User: Which surface of this hydrolase, from an unclassified Caudoviricetes virus, does the minibinder cover?

Target: MSTERESKLQSRILQIVRKNGGYIYKNAQNMYTEKGRPDLCACIPTKLSTLARMFGEDATVGIFVGLELKREGHLNEVSDAQLIVGNKIKQAAGLWFAIDDSDIVEALMKRLTEGVCNTKNT

Starting binder: GIKKILRHFLVNLEEFTQQELSLIAHVLEDAVKEEGIQSEELKSAINKMKAMRDADEMKAQFRYIAGLVLNQ

The two are predicted to dock like this:
């Protein structure tokens, strides 16, 4: 009864998310992996109006952003496999950027987090 | 600065979605403000990009902006 293998549950969940237009992946697990990370992470397309009804128009929500790291000056070296994954993220309404400079990430974060002004850590 | 931002996003410009381009337009606006750039032509061009809803039009507008700043 409770003997269903984790791999069968995982496979079923992957299928459910993908059927609904999401992008989902399994986190790698090894001795260097941060403990407590979930087994699966997903980008799930959701209308802003749906979020506003559930959480209110002023709610803060997270967004899914894929960052593909390249060595400085190597932004043109995105592989076909990386483009395919990037396109899956974008099709699920996530954002995806190739990045070779942390200053670009700073600029993206500054704009995206504007208005999240009541955090105690700012 | 704005030149670094433009050079960075120009490399893979053709791959961006409308959502990504909208974020990029706002990042360009922030850079203009932070650098104290007074060019009304540049400010107007960025505002036009922000108002667009078609990715192909936004990419063309981005190239125009890059030309204004990088091809001085």

Reply: Its first two helices cover a hydrophobic patch around target F97, I104 and L108, edged by K90, D101, D103, K110 and R111. All structures and outcomes here are predictions, with no measurements behind them. Residues numbered 75 and above are the target's; lower ones are the binder's.

User: What does F9M/E15D do? F9 rests on F97, I104 and L108, and E15's backbone hydrogen-bonds to K90.

Reply: This candidate is a poorer predicted binder than the start. D15 keeps the backbone bond, but M9 reaches only F97, so methionine may fill the patch less well.

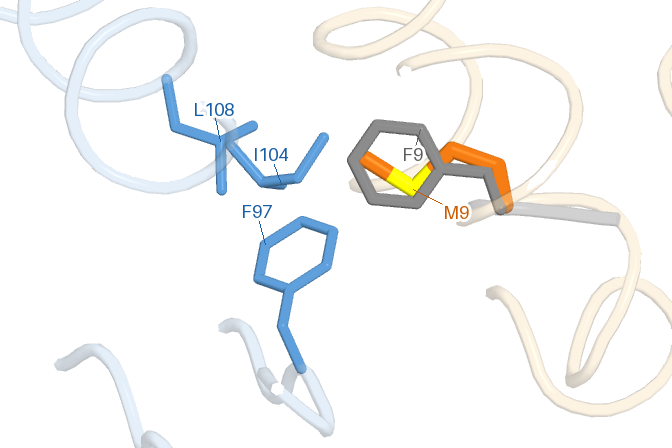
F9M beside target F97, I104 and L108, with the old side chain gray, the new one orange and target residues blue. Dashes in these pictures mark polar contacts in a single prediction; a bond that most other predictions lack is treated as absent in the text.

User: And E15N/Q19R? E15 makes that backbone bond, while Q19 grazes A93 and L95.

Reply: It is predicted to bind more tightly and becomes the baseline. N15 preserves the bond, and R19 lies against A93 and hydrogen-bonds to K90's backbone. Arginine's reach plausibly helps, though neither substitution appears alone.

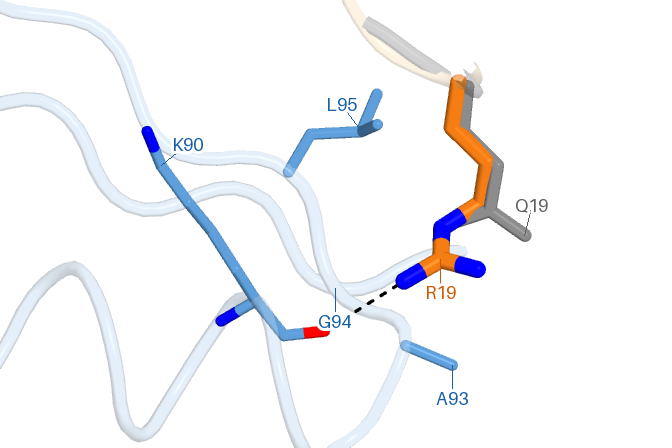
Q19R with target K90, A93 and L95.

User: How about I24W/D30Y? I24 brushes F97, and D30 forms a salt bridge with R111.

Reply: The pair is predicted to be severely damaging, and no reliable complex emerges. Tryptophan's bulk or the lost charge could be responsible.

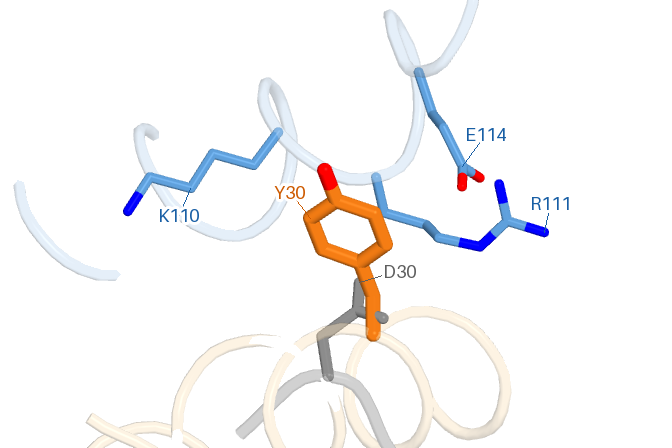
D30Y near target K110, R111 and E114.

User: What about F16L/T17S/K48E? In the binder's loop, F16 contacts F97 and T17 contacts K90; K48, in helix 3, has no consistent target partner.

Reply: This is a better predicted binder and the new baseline, retaining N15 and R19. L16 only skims K90 and F97, S17 skims K90, and E48 makes no lasting contact. These lighter contacts don't explain the gain.

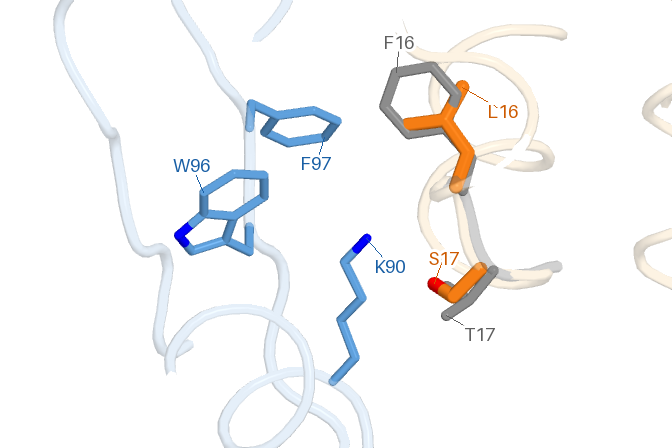
F16L and T17S beside target K90, W96 and F97.

User: And K4R/L16A/R19Q? K4 pairs with D101 and D103 and touches I104, L16 skims K90 and F97, and R19 holds K90's backbone and A93.

Reply: Predicted binding is much weaker. R4 keeps the salt bridges without I104, A16 only grazes K90, and V27 loses R111. Q19 gives up the bond to K90, a plausible part of the cost.

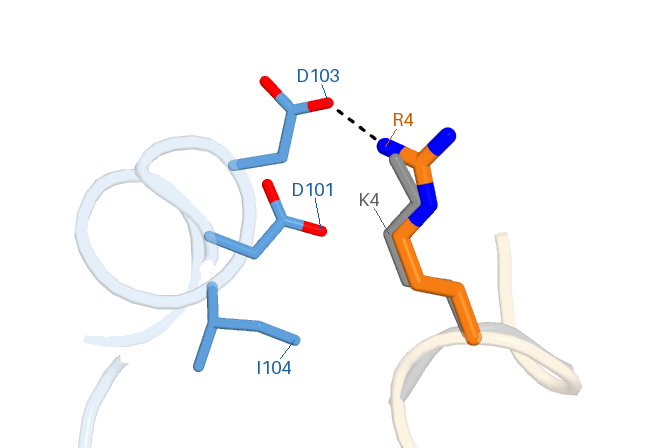
K4R with target D101, D103 and I104.

User: What happens with F9W/D30E? F9 sits on the hydrophobic patch, and D30 pairs with R111.

Reply: It is a poorer predicted binder than the baseline. W9 keeps phenylalanine's partners and L16 settles onto F97, while the longer E30 switches to K110. That switch or the larger ring may fit less well.

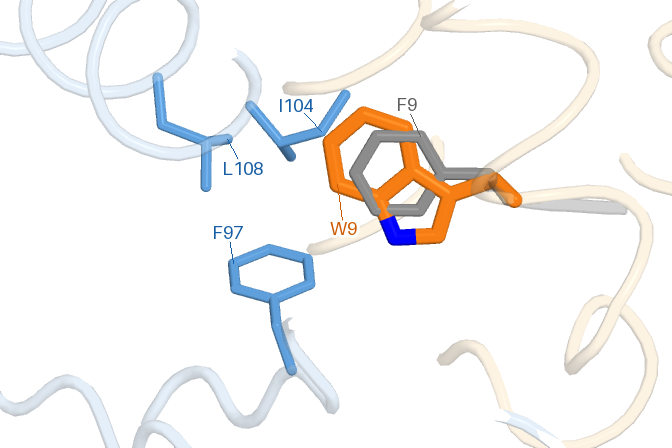
F9W against target F97, I104 and L108.

User: And S17Q/V27E? S17 skims K90, and V27 nestles against A107, L108 and R111.

Reply: This is predicted to be highly damaging, with the binder's placement left uncertain. Burying a carboxylate against hydrophobic side chains is costly, which makes E27 the likelier cause.

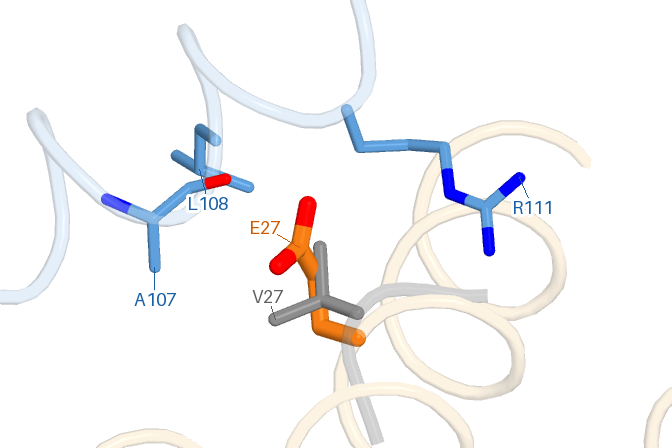
V27E facing target A107, L108 and R111.

User: What of H8F/I24L? H8 touches L75, I99 and I104 and hydrogen-bonds to D100 and A98's backbone; I24 brushes F97.

Reply: The candidate is predicted to bind far more weakly. F8 keeps the packing but cannot make those hydrogen bonds, suggesting this site needs a polar ring. L24 has no regular partner, F9 and V27 lose L108, and V11 loses N76.

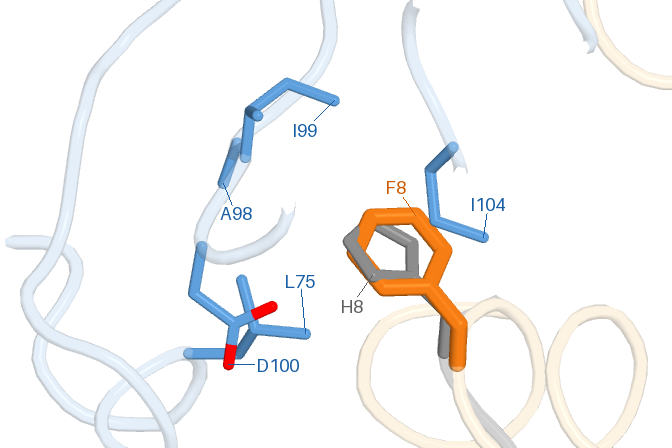
H8F among target L75, A98, I99, D100 and I104.

User: How does K4R/L16Y/E20Y fare? K4 meets D101, D103 and I104, and L16 skims K90 and F97. E20 lies against K90, L95 and F97, forms a salt bridge with K90 and hydrogen-bonds to W96's backbone.

Reply: It is a far poorer predicted binder, with no dependable binding mode. Tyrosine lacks E20's charge, and the added rings may crowd the strand.

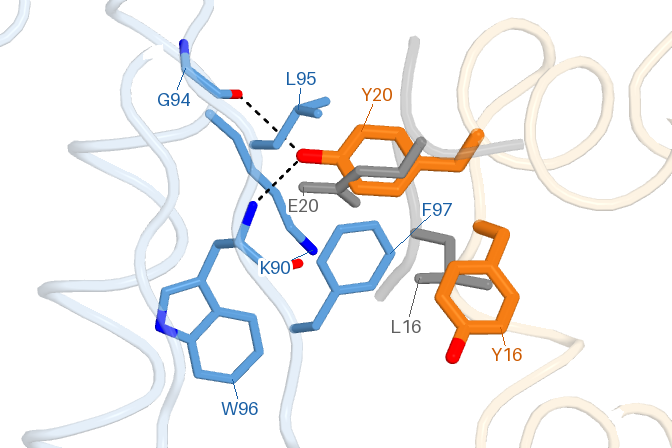
E20Y and L16Y near target K90, W96 and F97.

User: And F9L/E34N? F9 covers F97, I104 and L108, and E34 pairs with K110.

Reply: Together they are predicted to be very damaging. L9 no longer holds the patch, and neutral N34 scarcely reaches K110. Lost packing and lost charge pairing probably both matter.

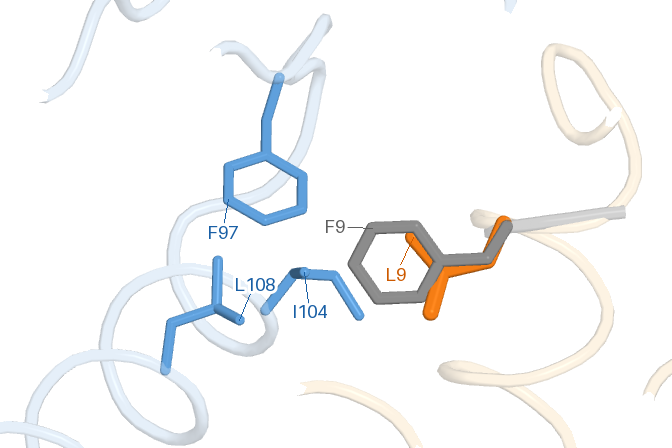
F9L with target F97, I104 and L108.

User: What about N15S/L23F? N15's backbone bonds to K90, and L23 fits among F97, L108, R111 and L112.

Reply: Predicted binding is weaker. S15 keeps the bond and F23 adds L95, but F9 loses L108. The bigger side chain may disturb neighboring packing.

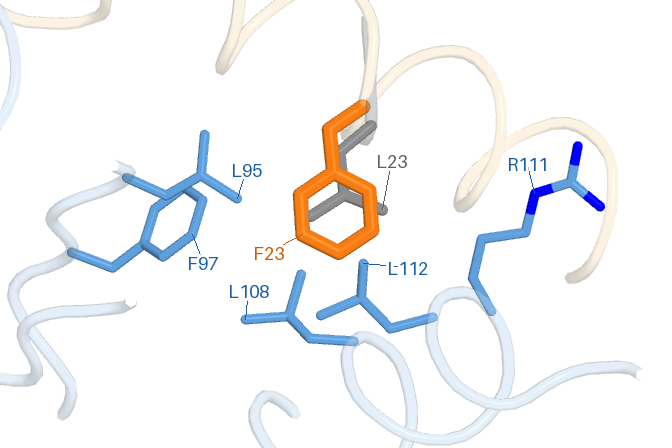
L23F among target L95, F97, L108, R111 and L112.

User: And N15D/R19I/E20A? All these residues bond to K90, with R19 also touching A93 and E20 gripping the strand at W96.

Reply: This is a much poorer predicted binder. D15 retains its bond, but I19 touches only L95 and A20 only F97. Closer packing by L16 and S17 apparently cannot replace the missing polar bonds.

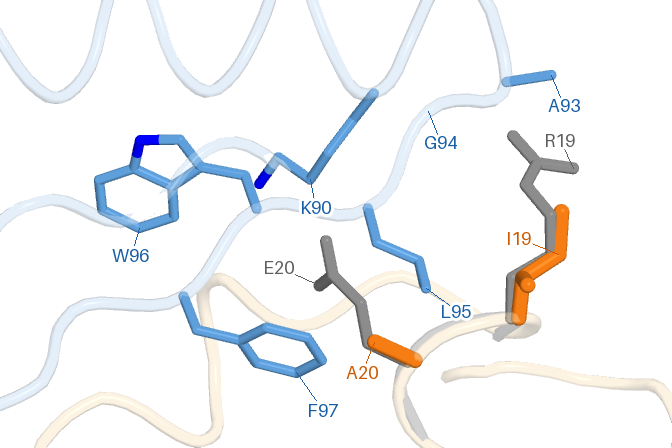
E20A and R19I near target K90, A93, L95 and W96.

User: What does L16E/E20M do? L16 skims K90 and F97, while E20 bonds to K90 and W96.

Reply: It is predicted to bind much more weakly. E16 takes over the salt bridge with K90, and M20 lies along L95, W96 and F97 without the backbone hydrogen bond. This suggests the acid's placement matters, beyond its charge.

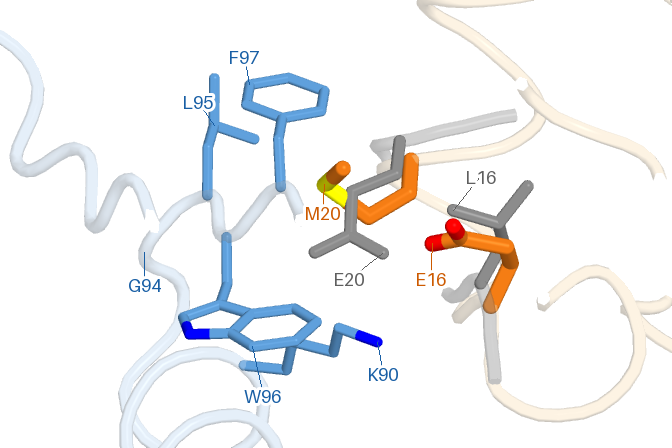
E20M and L16E beside target K90, W96 and F97.

User: And N15G/L16F/E20Y? N15 and E20 bond to K90, E20 also to W96, and L16 skims K90 and F97.

Reply: The combination is predicted to be severely damaging and yields no trustworthy pose. F16 is accommodated in the starting design, so suspicion falls on Y20, or on glycine loosening helix 1.

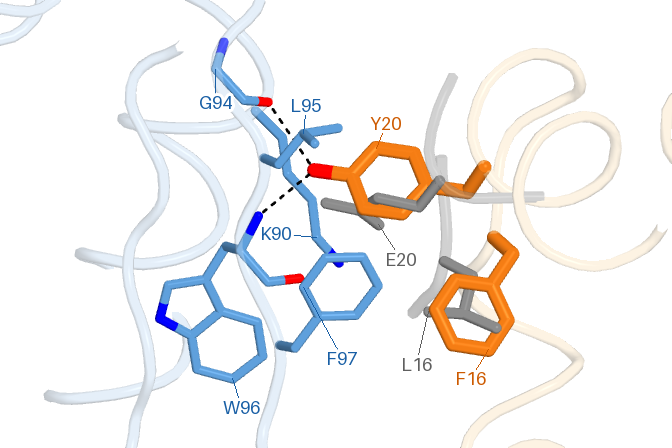
E20Y and L16F near target K90, L95 and F97.

User: How about V11A/H26E/A51K? V11 touches L75 and N76, H26 leans on R111, and A51 has no regular target contact.

Reply: It is a poorer predicted binder. E26 gains a salt bridge with R111, but V27 loses that residue and A11 loses N76; K51 stays unengaged. The lost packing may outweigh the new charge pair.

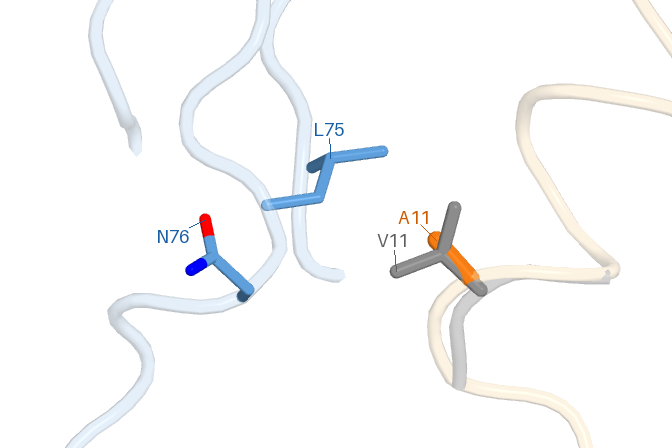
V11A beside target L75 and N76.

User: And K4Y/R19M? K4 meets D101, D103 and I104; R19 holds K90's backbone and A93.

Reply: Predicted binding is far weaker. Y4 hydrogen-bonds to D100 and D101 but forms no salt bridges, and M19 rests on A93 and L95 without bonding to K90. F9 loses L108 and V27 loses R111. Neutral replacements seem ill suited here.

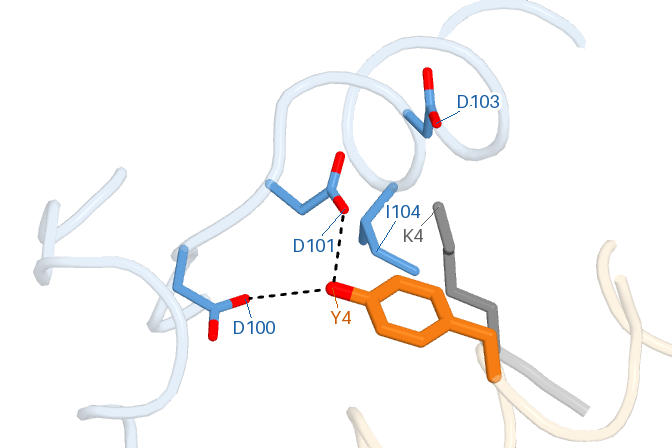
K4Y with target D100, D101, D103 and I104.

User: What about K4F/R19M, replacing the same partners of D101, D103 and K90?

Reply: This is predicted to be damaging, though less so than the tyrosine version. F4 touches D101 and I104, while M19, F9 and V27 behave as in that candidate. The missing polar bonds probably hurt again; the contacts don't explain why tyrosine fares worse.

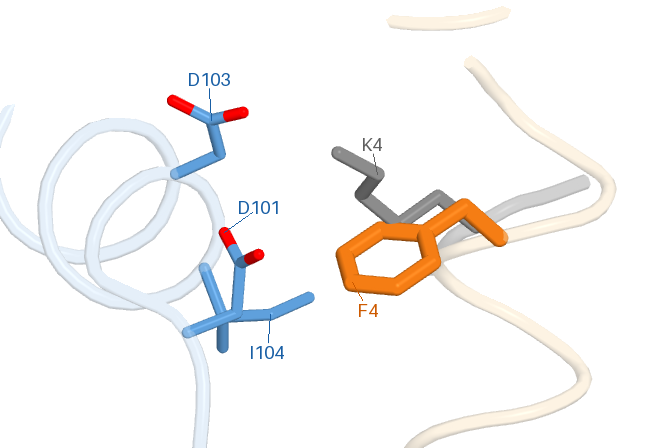
K4F with target D101, D103 and I104.

User: And E20S/I24V? E20 bonds to K90 and W96, and I24 brushes F97.

Reply: It is predicted to bind far more weakly. V24 still brushes F97, and L16 and S17 pack closer, but S20 touches only F97. Serine is probably too short, and it lacks the charge for K90.

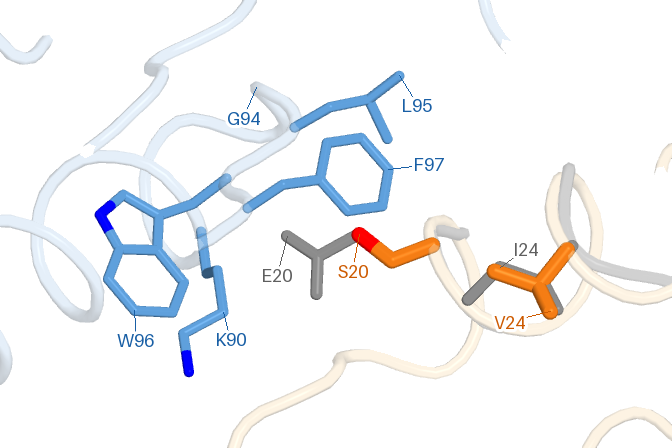
E20S and I24V near target K90, W96 and F97.

User: What of F9M/E20D? F9 covers the hydrophobic patch, and E20 links K90 with W96.

Reply: This is a much poorer predicted binder. M9 again reaches only F97. D20 keeps the W96 bond but misses K90, although L16, S17 and I24 pack closer. The drop exceeds that with F9M/E15D, hinting that glutamate's length matters, though the baselines differ.

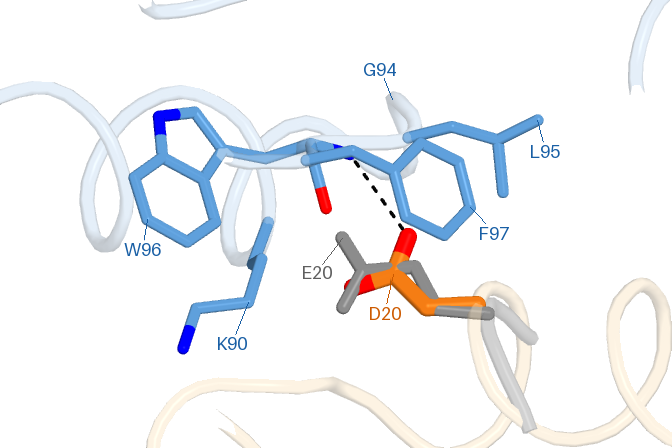
E20D beside target K90, L95, W96 and F97.

User: Which design comes out best overall?

Reply: The baseline carrying E15N/F16L/T17S/Q19R/K48E, a far better predicted binder than the start, with a confidently modelled interface.

Final binder: GIKKILRHFLVNLENLSQRELSLIAHVLEDAVKEEGIQSEELKSAINEMKAMRDADEMKAQFRYIAGLVLNQ

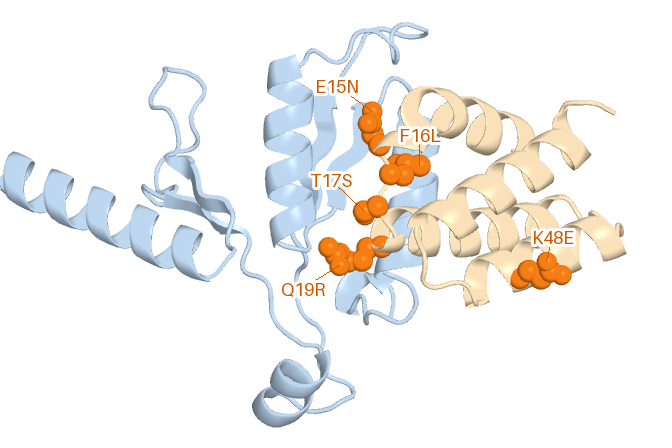
The final complex, with the target pale blue, the binder pale orange and side chains that differ from the start as orange spheres.

User: What does this target want from a binder?

Reply: Substitutions come in groups, so individual roles are inferred. The predictions favor a snug hydrophobic center, with F9, L23 and V27 covering the patch around target F97 and L108, and V11 against L75 and N76.

Around it, they favor precisely placed polar groups: E20 reaching K90 and W96's backbone, R19 bonding to K90's backbone, and H8 bonding to A98 and D100. K4 suits the acidic D101 and D103, while D30 and E34 suit the basic R111 and K110. Loop positions 16 and 17 can manage with light contacts.

The predictions argue against replacing E20 or F9, even conservatively, removing the polar groups at 4, 8 or 19, enlarging L23, or putting a charge at 27.